# Reviewing a nanobody against a Sarcina acyl-CoA thioesterase

A valine on a helix near the target's N-terminus sat in the middle of this site, with a leucine, an isoleucine and lysines close by. The target was an acyl-CoA thioesterase from an unclassified Sarcina, possibly just one domain of it, and the binder was a nanobody (VHH). All structures and binding outcomes here were computed, with no measured affinity behind them.

Target sequence: MIEEEMMLKETVIQKANAFSAYNHIEMTVVKKDYAEVRLELVPESMNFRGTVHGGAYFTMADMCSGIVCRTDGRSYATQHASVEYLRAADGGVLTGRGRVIHRGRTSCVVEVRITTEEDKLVFIGTFQFACIGDKTKMVLPH

Starting nanobody: QVQLVESGGGLVQAGGSLRLSCAASGSLSGIIYTGWYRQAPGKQRELVAAITSSGETVYADSVKGRFTLSRDNAKNTVYLQMNSLKPEDTAVYYCNVYKRESYWGQGTQVTVSS

The predicted pose of the binder on its target:
């Protein structure tokens, strides 16, 4: 798929994804095996201590990794994730960047890093997806 | 699980109009979007227009202002009104339903002569 087509398809999917919109998460870049999202923090993004809720980081990373895995044209469901919460943040905009680490016949593994506007790493996660639907359309590297 | 029947394709002069219909049947719960793709000879299939379950629409830039997608929920049918047709709109048009995976119709040929 060309990048313009990937972005258009993901735009339709994200319009159907009310949970991401409810959490103020926006898709900003879509490329083969890569995506970026941004989260504009609001008071509702915060935990009781006034720092970004762990669930907000996770939701952002889950969305980003889902966009990344679908860039091969197949459908996926989240199977597993392992995450590290590295630093607190309390405002501004977060940027999530995801890239494929592994793409197989039945699975895709995506790493997501989340940074602040000051380029500080606040979160890293590895997301494993199971291919659902037509597994025969997998594109393998040489 | 989802069956799609397209109709309304044909041969039309440049500047003319066609209306494509897509009737869906089978297991229709959980649809993320319904829409139209097209494939011209030697090219990849591309998204033309889609409508989400909540009624929001998206169009490819090449068709904005000329094509209109609408939906009749009582008939489980989507329509693509194609106005101001150009020779570059010539393609096989496929109805698509996306839920856990894509479901496709068999396609309908649209040919726009200059």
């Amino acid at each position: 798929m060309i990048e313009e087509e990937m972005m258009l398809k993901e735009t339709v999917i994200q319009k159907a994804n009310a949970f991401s919109a409810y959490n103020h998460i926006e898709m900003t870049v879509v490329k083969k095996d890569y995506a970026e999202v941004r989260l504009e923090l609001v008071p509702e993004s915060m935990n009781f201590r006034g720092t970004v809720h762990g669930g907000a980081y996770f939701t952002m990373a889950d969305m980003c990794s889902g966009i990344v895995c679908r860039t091969d044209g197949r459908s996926y469901a989240t199977q597993h994730a392992s995450v590290e919460y590295l630093r607190a943040a309390d405002g501004g905009v977060l940027t999530g960047r995801g890239r494929v680490i592994h793409r197989g016949r039945t699975s895709c593994v995506v790493e997501v890093r989340i940074t602040t506007e000051e380029d500080k790493l606040v979160f890293i996660g590895t997301f494993q997806f199971a291919c659902i639907g037509d597994k025969t359309k997998m594109v393998l590297p040489h | 699980q989802v069956q799609l029947v397209e109709s309304g394709g044909g041969l039309v002069q440049a500047g003319g109009s066609l209306r494509l219909s897509c009737a869906a049947s089978g297991s229709l719960s959980g649809i993320i979007y319904t829409g139209w793709y097209r494939q011209a000879p030697g090219k990849q299939r591309e998204l033309v227009a889609a409508i989400t379950s909540s009624g929001e629409t998206v169009y490819a830039d090449s068709v904005k202002g000329r094509f209109t997608l609408s939906r009749d929920n009582a008939k489980n049918t989507v329509y693509l009104q194609m106005n101001s047709l150009k020779p570059e709109d010539t393609a096989v048009y496929y109805c698509n339903v996306y839920k856990r995976e894509s479901y496709w119709g068999q396609g309908t040929q649209v040919t726009v002569s200059s």

Numbering is sequential along each chain and follows no antibody scheme. At the start, the binder's Tyr33, Ala50 and Val58 gathered around that valine, the target's Val12, while CDR3 reached the target's Ser75, Gly133 and Asp134. Each round mutated the working design, the best one so far, and was compared with it.

## Round 1: Y59N

The binder's Tyr59, in CDR2, only grazed the target's Leu8. Y59N lowered predicted affinity and was dropped. The variant could not be placed reliably on the target. So faint a contact hardly explains the loss, though the ring may have supported the nanobody's own structure.

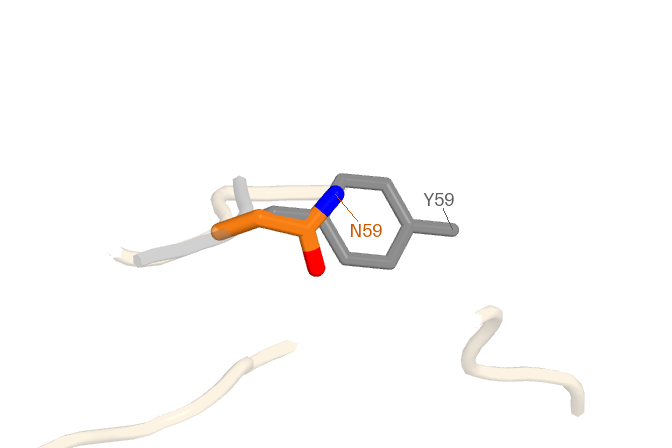
Y59N is shown with the old side chain gray and the new one orange; target residues, blue in the close-ups, are too distant to be drawn here. Here and below, any dashes link polar atoms that lie close in one sampled model; the text goes by what most predictions agree on, which may be fewer bonds.

## Round 2: T52S and E101Y

Thr52 in CDR2 rested against the target's Lys15 and Ala16. Glu101 in CDR3 lay against the target's Gly133 and hydrogen-bonded to the Asp134 backbone. Where both mutations were made, modelled affinity fell steeply, and the pair was discarded. No dependable pose emerged. Serine lacks threonine's methyl group and tyrosine replaces an acid with a bulky ring, so either could have been responsible.

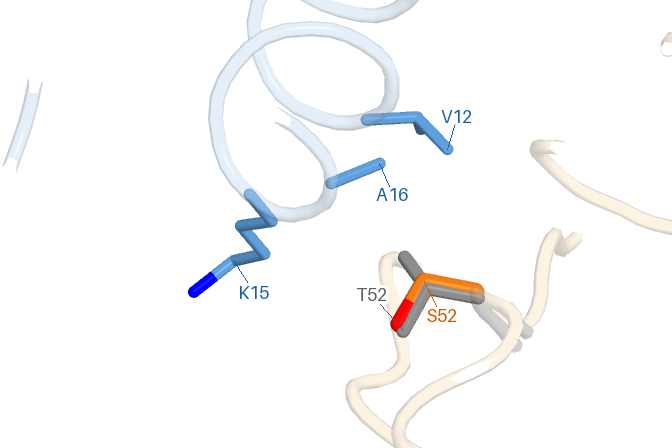
T52S, laid onto the earlier design's pose, is shown with target Val12, Lys15 and Ala16.

## Round 3: T52V

This mutation swapped the hydroxyl of Thr52, beside the target's Lys15 and Ala16, for a methyl. Binding was expected to stay about level, and the working design kept threonine. Valine retained the Lys15 contact. The binder's Glu56 gained a salt bridge to Lys15 and its Trp104 reached target Met138, but CDR3 lost its hold on Ile13 and Ser75. These shifts may have cancelled, and the hydroxyl appeared dispensable.

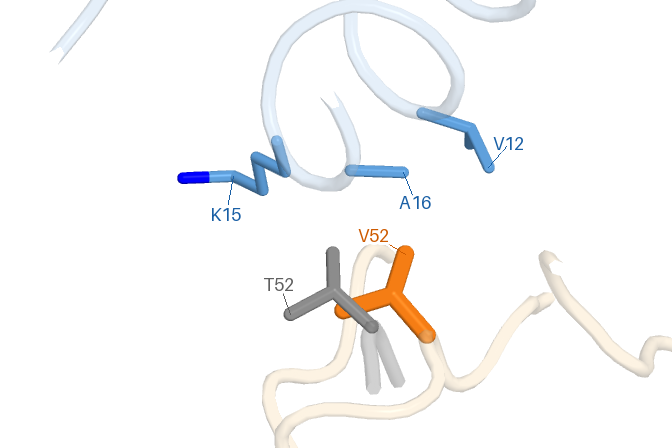
T52V is shown with target Val12, Lys15 and Ala16.

## Round 4: R100E and E101D

In CDR3, Arg100 hydrogen-bonded through its backbone to the target's Ser75, while Glu101 met Gly133 and the Asp134 backbone. Together the mutations raised predicted affinity and were carried forward. Both hydrogen bonds survived, and Asp101 formed a salt bridge with the target's Lys137, despite sitting near the like-charged Asp134. A more acidic loop plausibly suited this lysine, although neither mutation was tested alone.

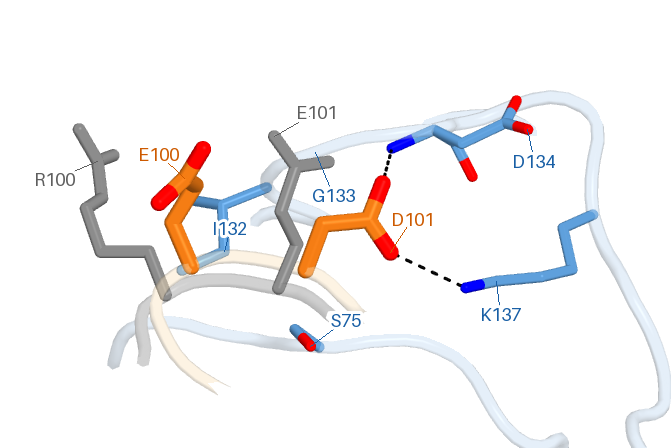
R100E and E101D are shown with target Ser75, Ile132, Gly133, Asp134 and Lys137.

## Round 5: T57D and V58W

In CDR2, Thr57 brushed the target's Lys15, and Val58 sat against Leu8, Val12 and Lys15. With these mutations, computed affinity slipped, and neither was kept. Asp57 made no salt bridge, and Trp58 reached only the residues valine already had. The binder's Glu100 picked up target Ile132, but its Leu47 lost Leu8. The larger ring may have crowded the helix, though the aspartate could also have contributed.

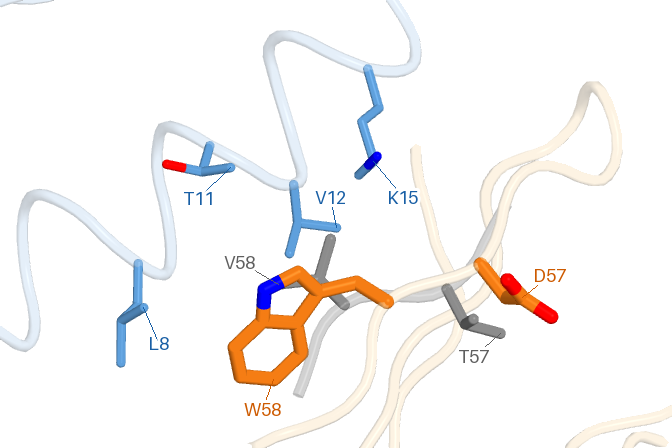
T57D and V58W are shown with target Leu8, Thr11, Val12 and Lys15.

## Round 6: T52D and K99L

Thr52 lay against the target's Lys15 and Ala16, while Lys99 in CDR3 had only a glancing contact with Ser75. This variant was expected to bind far more weakly than the working design and was set aside. Its position on the target was uncertain. A charge pressed against the helix could have been costly, but K99L could not be excluded as a cause.

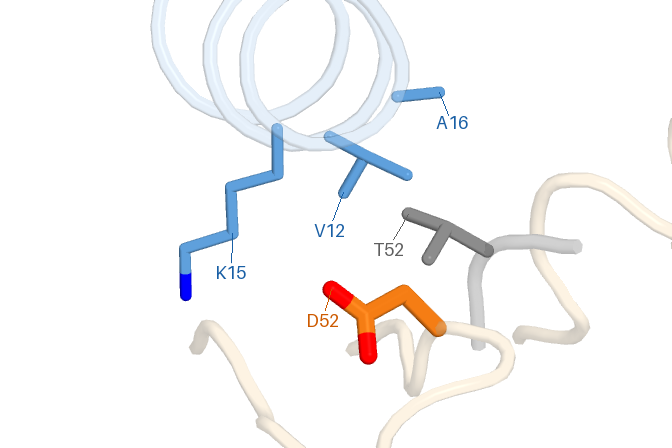
T52D is shown with target Val12, Lys15 and Ala16.

## Round 7: Y33W and Y98I

Tyr33 in CDR1 covered the target's Val12 and Ile13. Tyr98 in CDR3 leaned on Lys9 and Ile13 and hydrogen-bonded to Ser75. Replacing both sharply lowered predicted affinity, so the tyrosines stayed. Modelling gave no trustworthy complex. Tryptophan needs more room, and isoleucine has neither a flat ring nor a hydroxyl, so either may have spoiled the fit around Ile13.

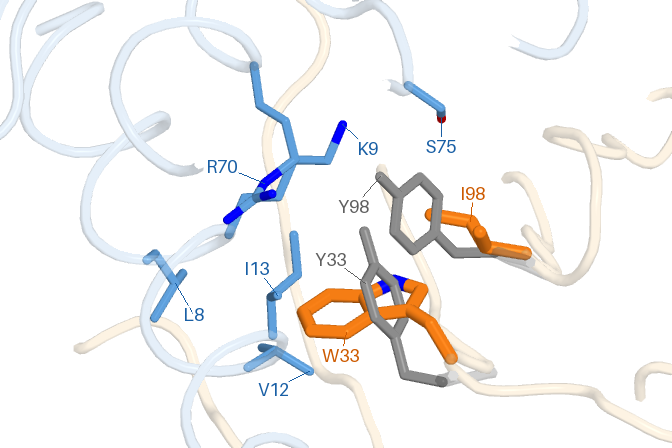
Y33W and Y98I, laid onto the earlier design's pose, are shown with target Leu8, Lys9, Val12, Ile13, Arg70 and Ser75.

## Round 8: G30N and S54N

Neither Gly30 in CDR1 nor Ser54 in CDR2 touched the target consistently. With asparagine at both positions, modelled affinity climbed, and the pair joined the working design. Asn54 hydrogen-bonded to the backbone of the target's Lys15, while Asn30 still made no lasting contact. The binder's Thr52 also gained target Val12, and its Glu100 gained Ile132. The amide's longer reach at 54 was a plausible cause, but an indirect effect of Asn30 remained possible.

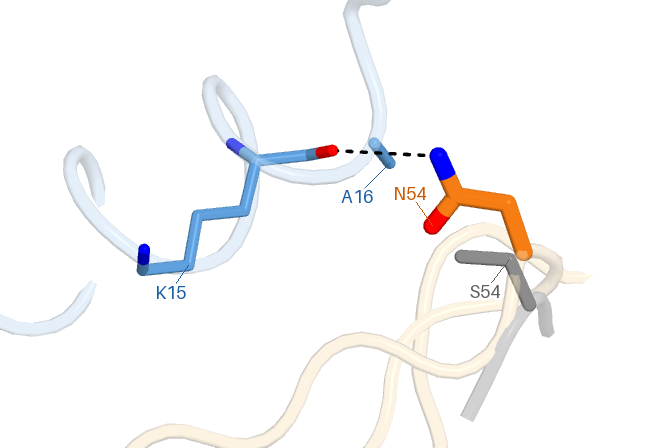
S54N is shown with target Lys15 and Ala16.

## Round 9: S102D

Ser102 in CDR3 had no regular partner on the target. Binding of the S102D variant was expected to increase, and it became the working design. Asp102 formed salt bridges with the target's Lys9 and Lys137. Because this mutation came alone, the gain belonged to it, probably because its carboxylate engaged lysines from both the helix and the far end of the chain.

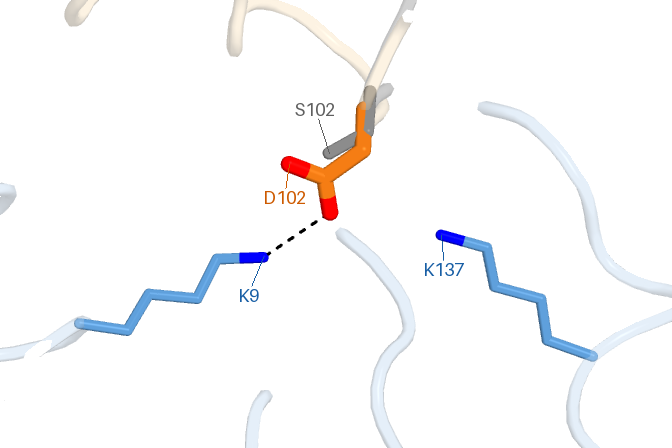
S102D is shown with target Lys9 and Lys137.

## Round 10: Y33D and A50W

Tyr33 now spanned the target's Lys9, Val12 and Ile13, and Ala50 in CDR2 touched Val12. The two mutations cut predicted affinity heavily and were rejected. No convincing pose was found. One put a charge against a hydrophobic patch and the other put a large ring where a methyl had fitted, so both were reasonable suspects.

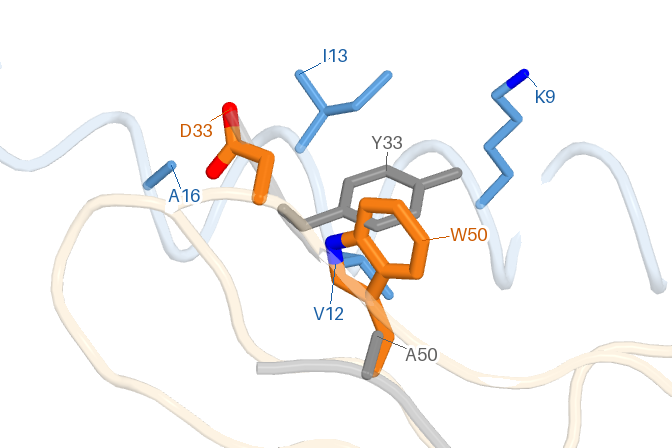
Y33D and A50W, laid onto the earlier design's pose, are shown with target Lys9, Val12, Ile13 and Ala16.

## Round 11: T52L and D101S

Thr52 contacted the target's Val12, Lys15 and Ala16, while Asp101 held the Asp134 backbone and Lys137. Where these mutations were made, computed affinity declined, and both were left behind. The pose shifted: Leu52 lost Val12, and Ser101 merely skimmed Ser75, Ile132 and Gly133. The binder's Glu56 gained a salt bridge to Lys15, but its Tyr33 lost Lys9 and Ile13, and its Leu47 lost a backbone hydrogen bond to Glu5. Either the missing acid or leucine's bulk could have unseated the binder.

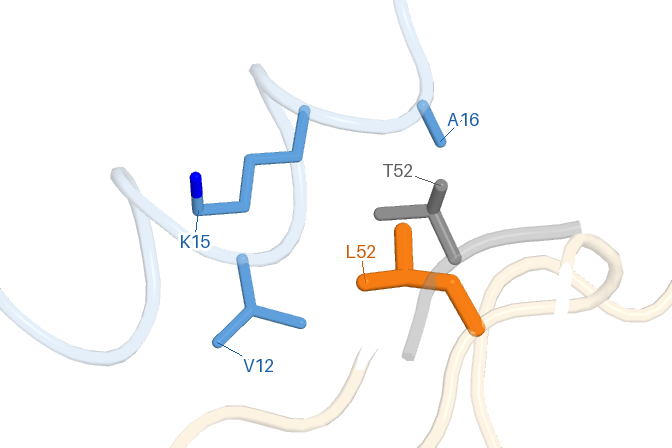
T52L is shown with target Val12, Lys15 and Ala16.

## Round 12: T52D

Here only Thr52 changed, at its seat against the target's Val12, Lys15 and Ala16. Binding was expected to decrease greatly, so threonine remained. Asp52 scarcely reached Lys15 and formed no salt bridge. The binder's Asn54 and Glu56 also lost Lys15, and its Tyr98 lost the Ser75 hydrogen bond. This spot apparently offered a largely nonpolar surface despite the lysine, which could also account for round 6.

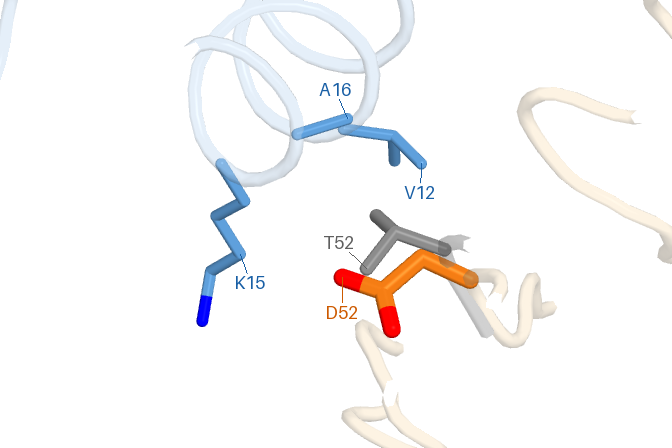
T52D is shown with target Val12, Lys15 and Ala16.

## Round 13: Y33V and E100K

Tyr33 lay across the target's Lys9, Val12 and Ile13, and the Glu100 backbone bonded to Ser75. These mutations lowered predicted affinity by a wide margin and were not retained. The complex could not be modelled with confidence. Valine probably covered less of the helix, while lysine added positive charge to a loop facing target lysines; their effects could not be separated.

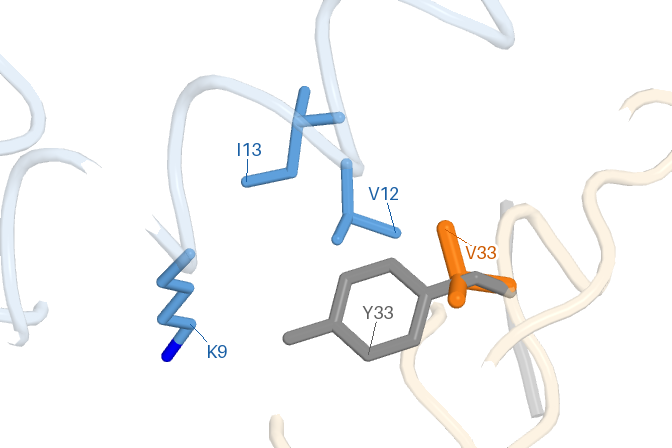
Y33V is shown with target Lys9, Val12 and Ile13.

## Round 14: Y98K

Tyr98 rested on the target's Lys9 and Ile13 and hydrogen-bonded to Ser75. With Y98K, modelled affinity plunged, and tyrosine was kept. Lys98 still bonded to Ser75 but lost Lys9 and Ile13, as did the binder's Tyr33. A new contact from the binder's Val58 to target Thr11 did not compensate. The hydrogen bond alone seemed insufficient: the ring probably mattered, and a positive charge near the target's Lys9 and Arg70 may have added to the cost.

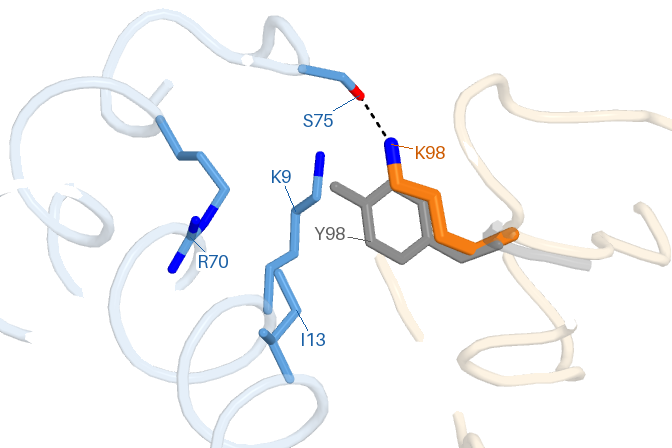
Y98K is shown with target Lys9, Ile13, Arg70 and Ser75.

## Round 15: N54F and E100D

Asn54 hydrogen-bonded to the backbone of the target's Lys15, and Glu100 used its own backbone to bond to Ser75. Binding was expected to remain about the same, and the working design stood. Phe54 traded the hydrogen bond for contact with target Ala16, Asp100 preserved the Ser75 bond, and the binder's Thr52 lost Val12. Both positions seemed tolerant, although opposing effects could have been hidden.

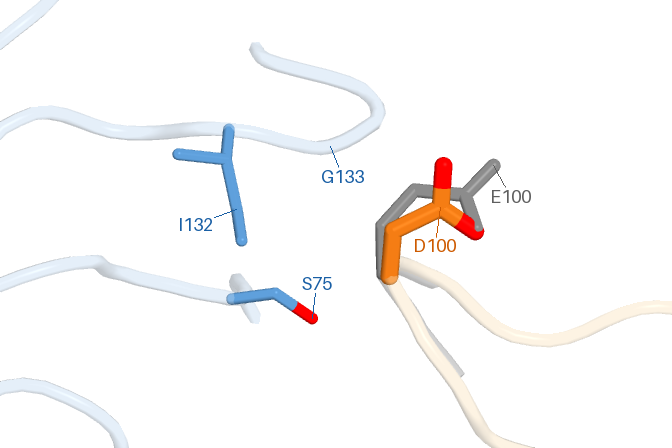
E100D is shown with target Ser75, Ile132 and Gly133.

## Round 16: Y33G

This mutation removed the side chain of Tyr33, which covered the target's Lys9, Val12 and Ile13. It lowered predicted affinity and was dropped. Gly33 kept only a faint touch on Val12, suggesting that the ring supplied useful hydrophobic contact. The loss was milder than in the earlier rounds at this position, but those each included a second mutation.

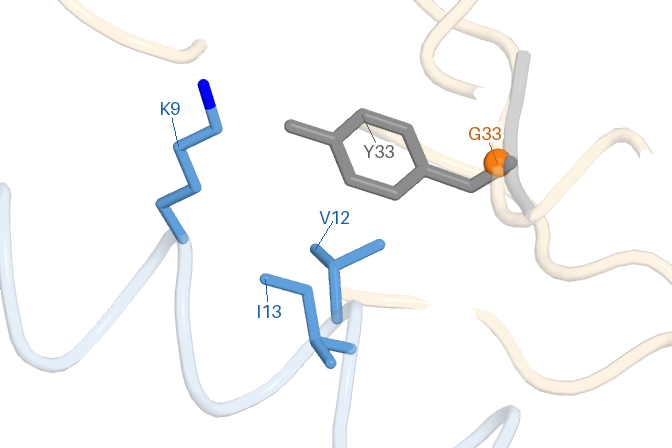
Y33G is shown with target Lys9, Val12 and Ile13.

## Round 17: T52V and T57I

Thr52 sat against the target's Val12, Lys15 and Ala16, and Thr57 just reached Lys15. With both mutations, computed affinity rose, and they were carried forward. Val52 kept Lys15 and Ala16, while Ile57 made no consistent contact. In the binder's framework, Gln44 gained a hydrogen bond to the target's Ile2 backbone, and Glu46 settled against Glu5. The binder may have reseated subtly, but the local contacts did not explain the gain. T52V alone had been neutral in an earlier background, so neither mutation could take sole credit.

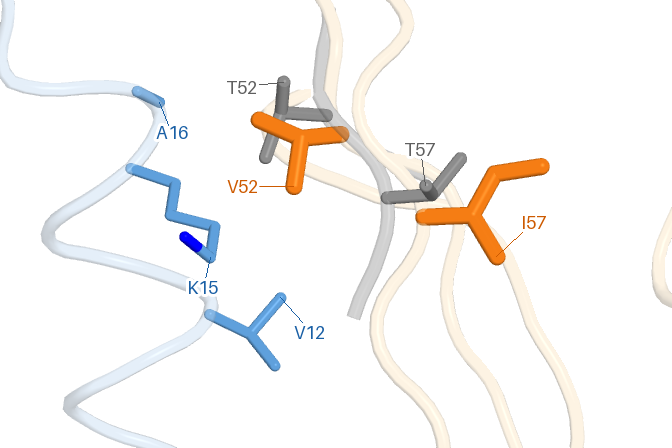
T52V and T57I are shown with target Val12, Lys15 and Ala16.

## Round 18: A50L

The methyl of Ala50 touched the target's Val12. The A50L variant was expected to bind much more weakly and was discarded. Leu50 still contacted Val12, but the binder's Tyr33 lost Ile13 and its Gln44 lost the Ile2 hydrogen bond. The larger side chain probably held the helix away, consistent with the outcome of the pair containing A50W.

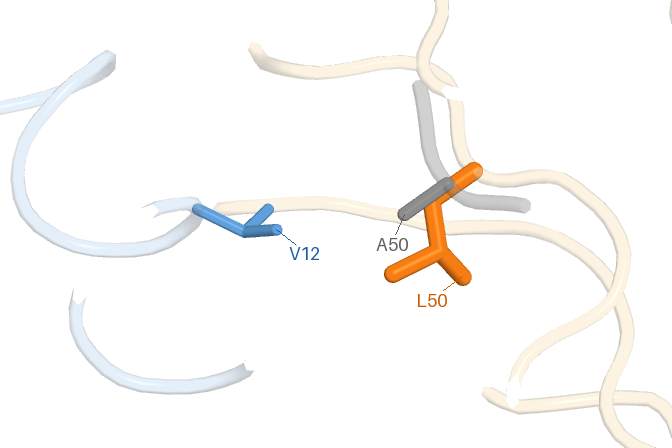
A50L is shown with target Val12.

## The final design

The round 17 design was the best overall, carrying G30N, T52V, S54N, T57I, R100E, E101D and S102D. It was predicted to bind far better than the starting nanobody, with a confidently modelled interface.

Final nanobody: QVQLVESGGGLVQAGGSLRLSCAASGSLSNIIYTGWYRQAPGKQRELVAAIVSNGEIVYADSVKGRFTLSRDNAKNTVYLQMNSLKPEDTAVYYCNVYKEDDYWGQGTQVTVSS

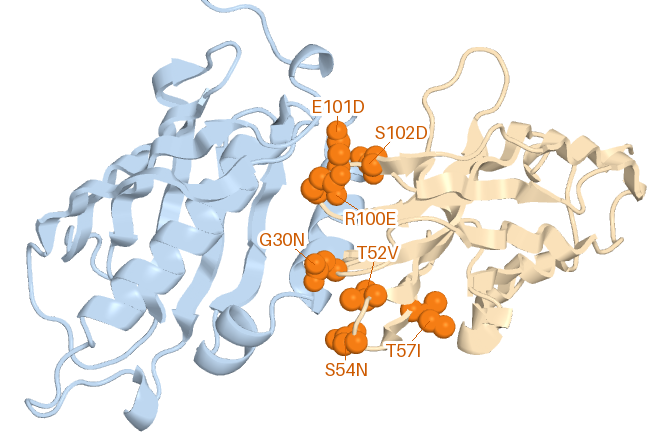
The whole final complex is shown with the target pale blue, the binder pale orange and the side chains that differ from the start as orange spheres.

## What this target wants from a binder

The predictions favored close nonpolar contact along the target's helix from Lys9 to Ala16. On the binder, that meant tyrosines at 33 and 98 over Lys9 and Ile13, a small alanine at 50 against Val12, and a compact, uncharged threonine or valine at 52. Valine sufficed at 58, while framework residues Gln44, Glu46 and Leu47 met the target's N-terminal stretch.

They also favored an acidic CDR3, with aspartates at 101 and 102 facing the target's Lys137 and Lys9. Position 100 bonded through its backbone and, like 54, appeared to allow some variation.

The predictions disfavored replacing Tyr33, Tyr59 or Tyr98, enlarging Ala50, and putting aspartate at 52. Tryptophan at 58 and loss of the acid at 101 were also suspect, though tested only in pairs. A nearby lysine was not enough to justify an acid: aspartate helped predicted binding at 102, where it formed salt bridges, and hurt it at 52, where it formed none.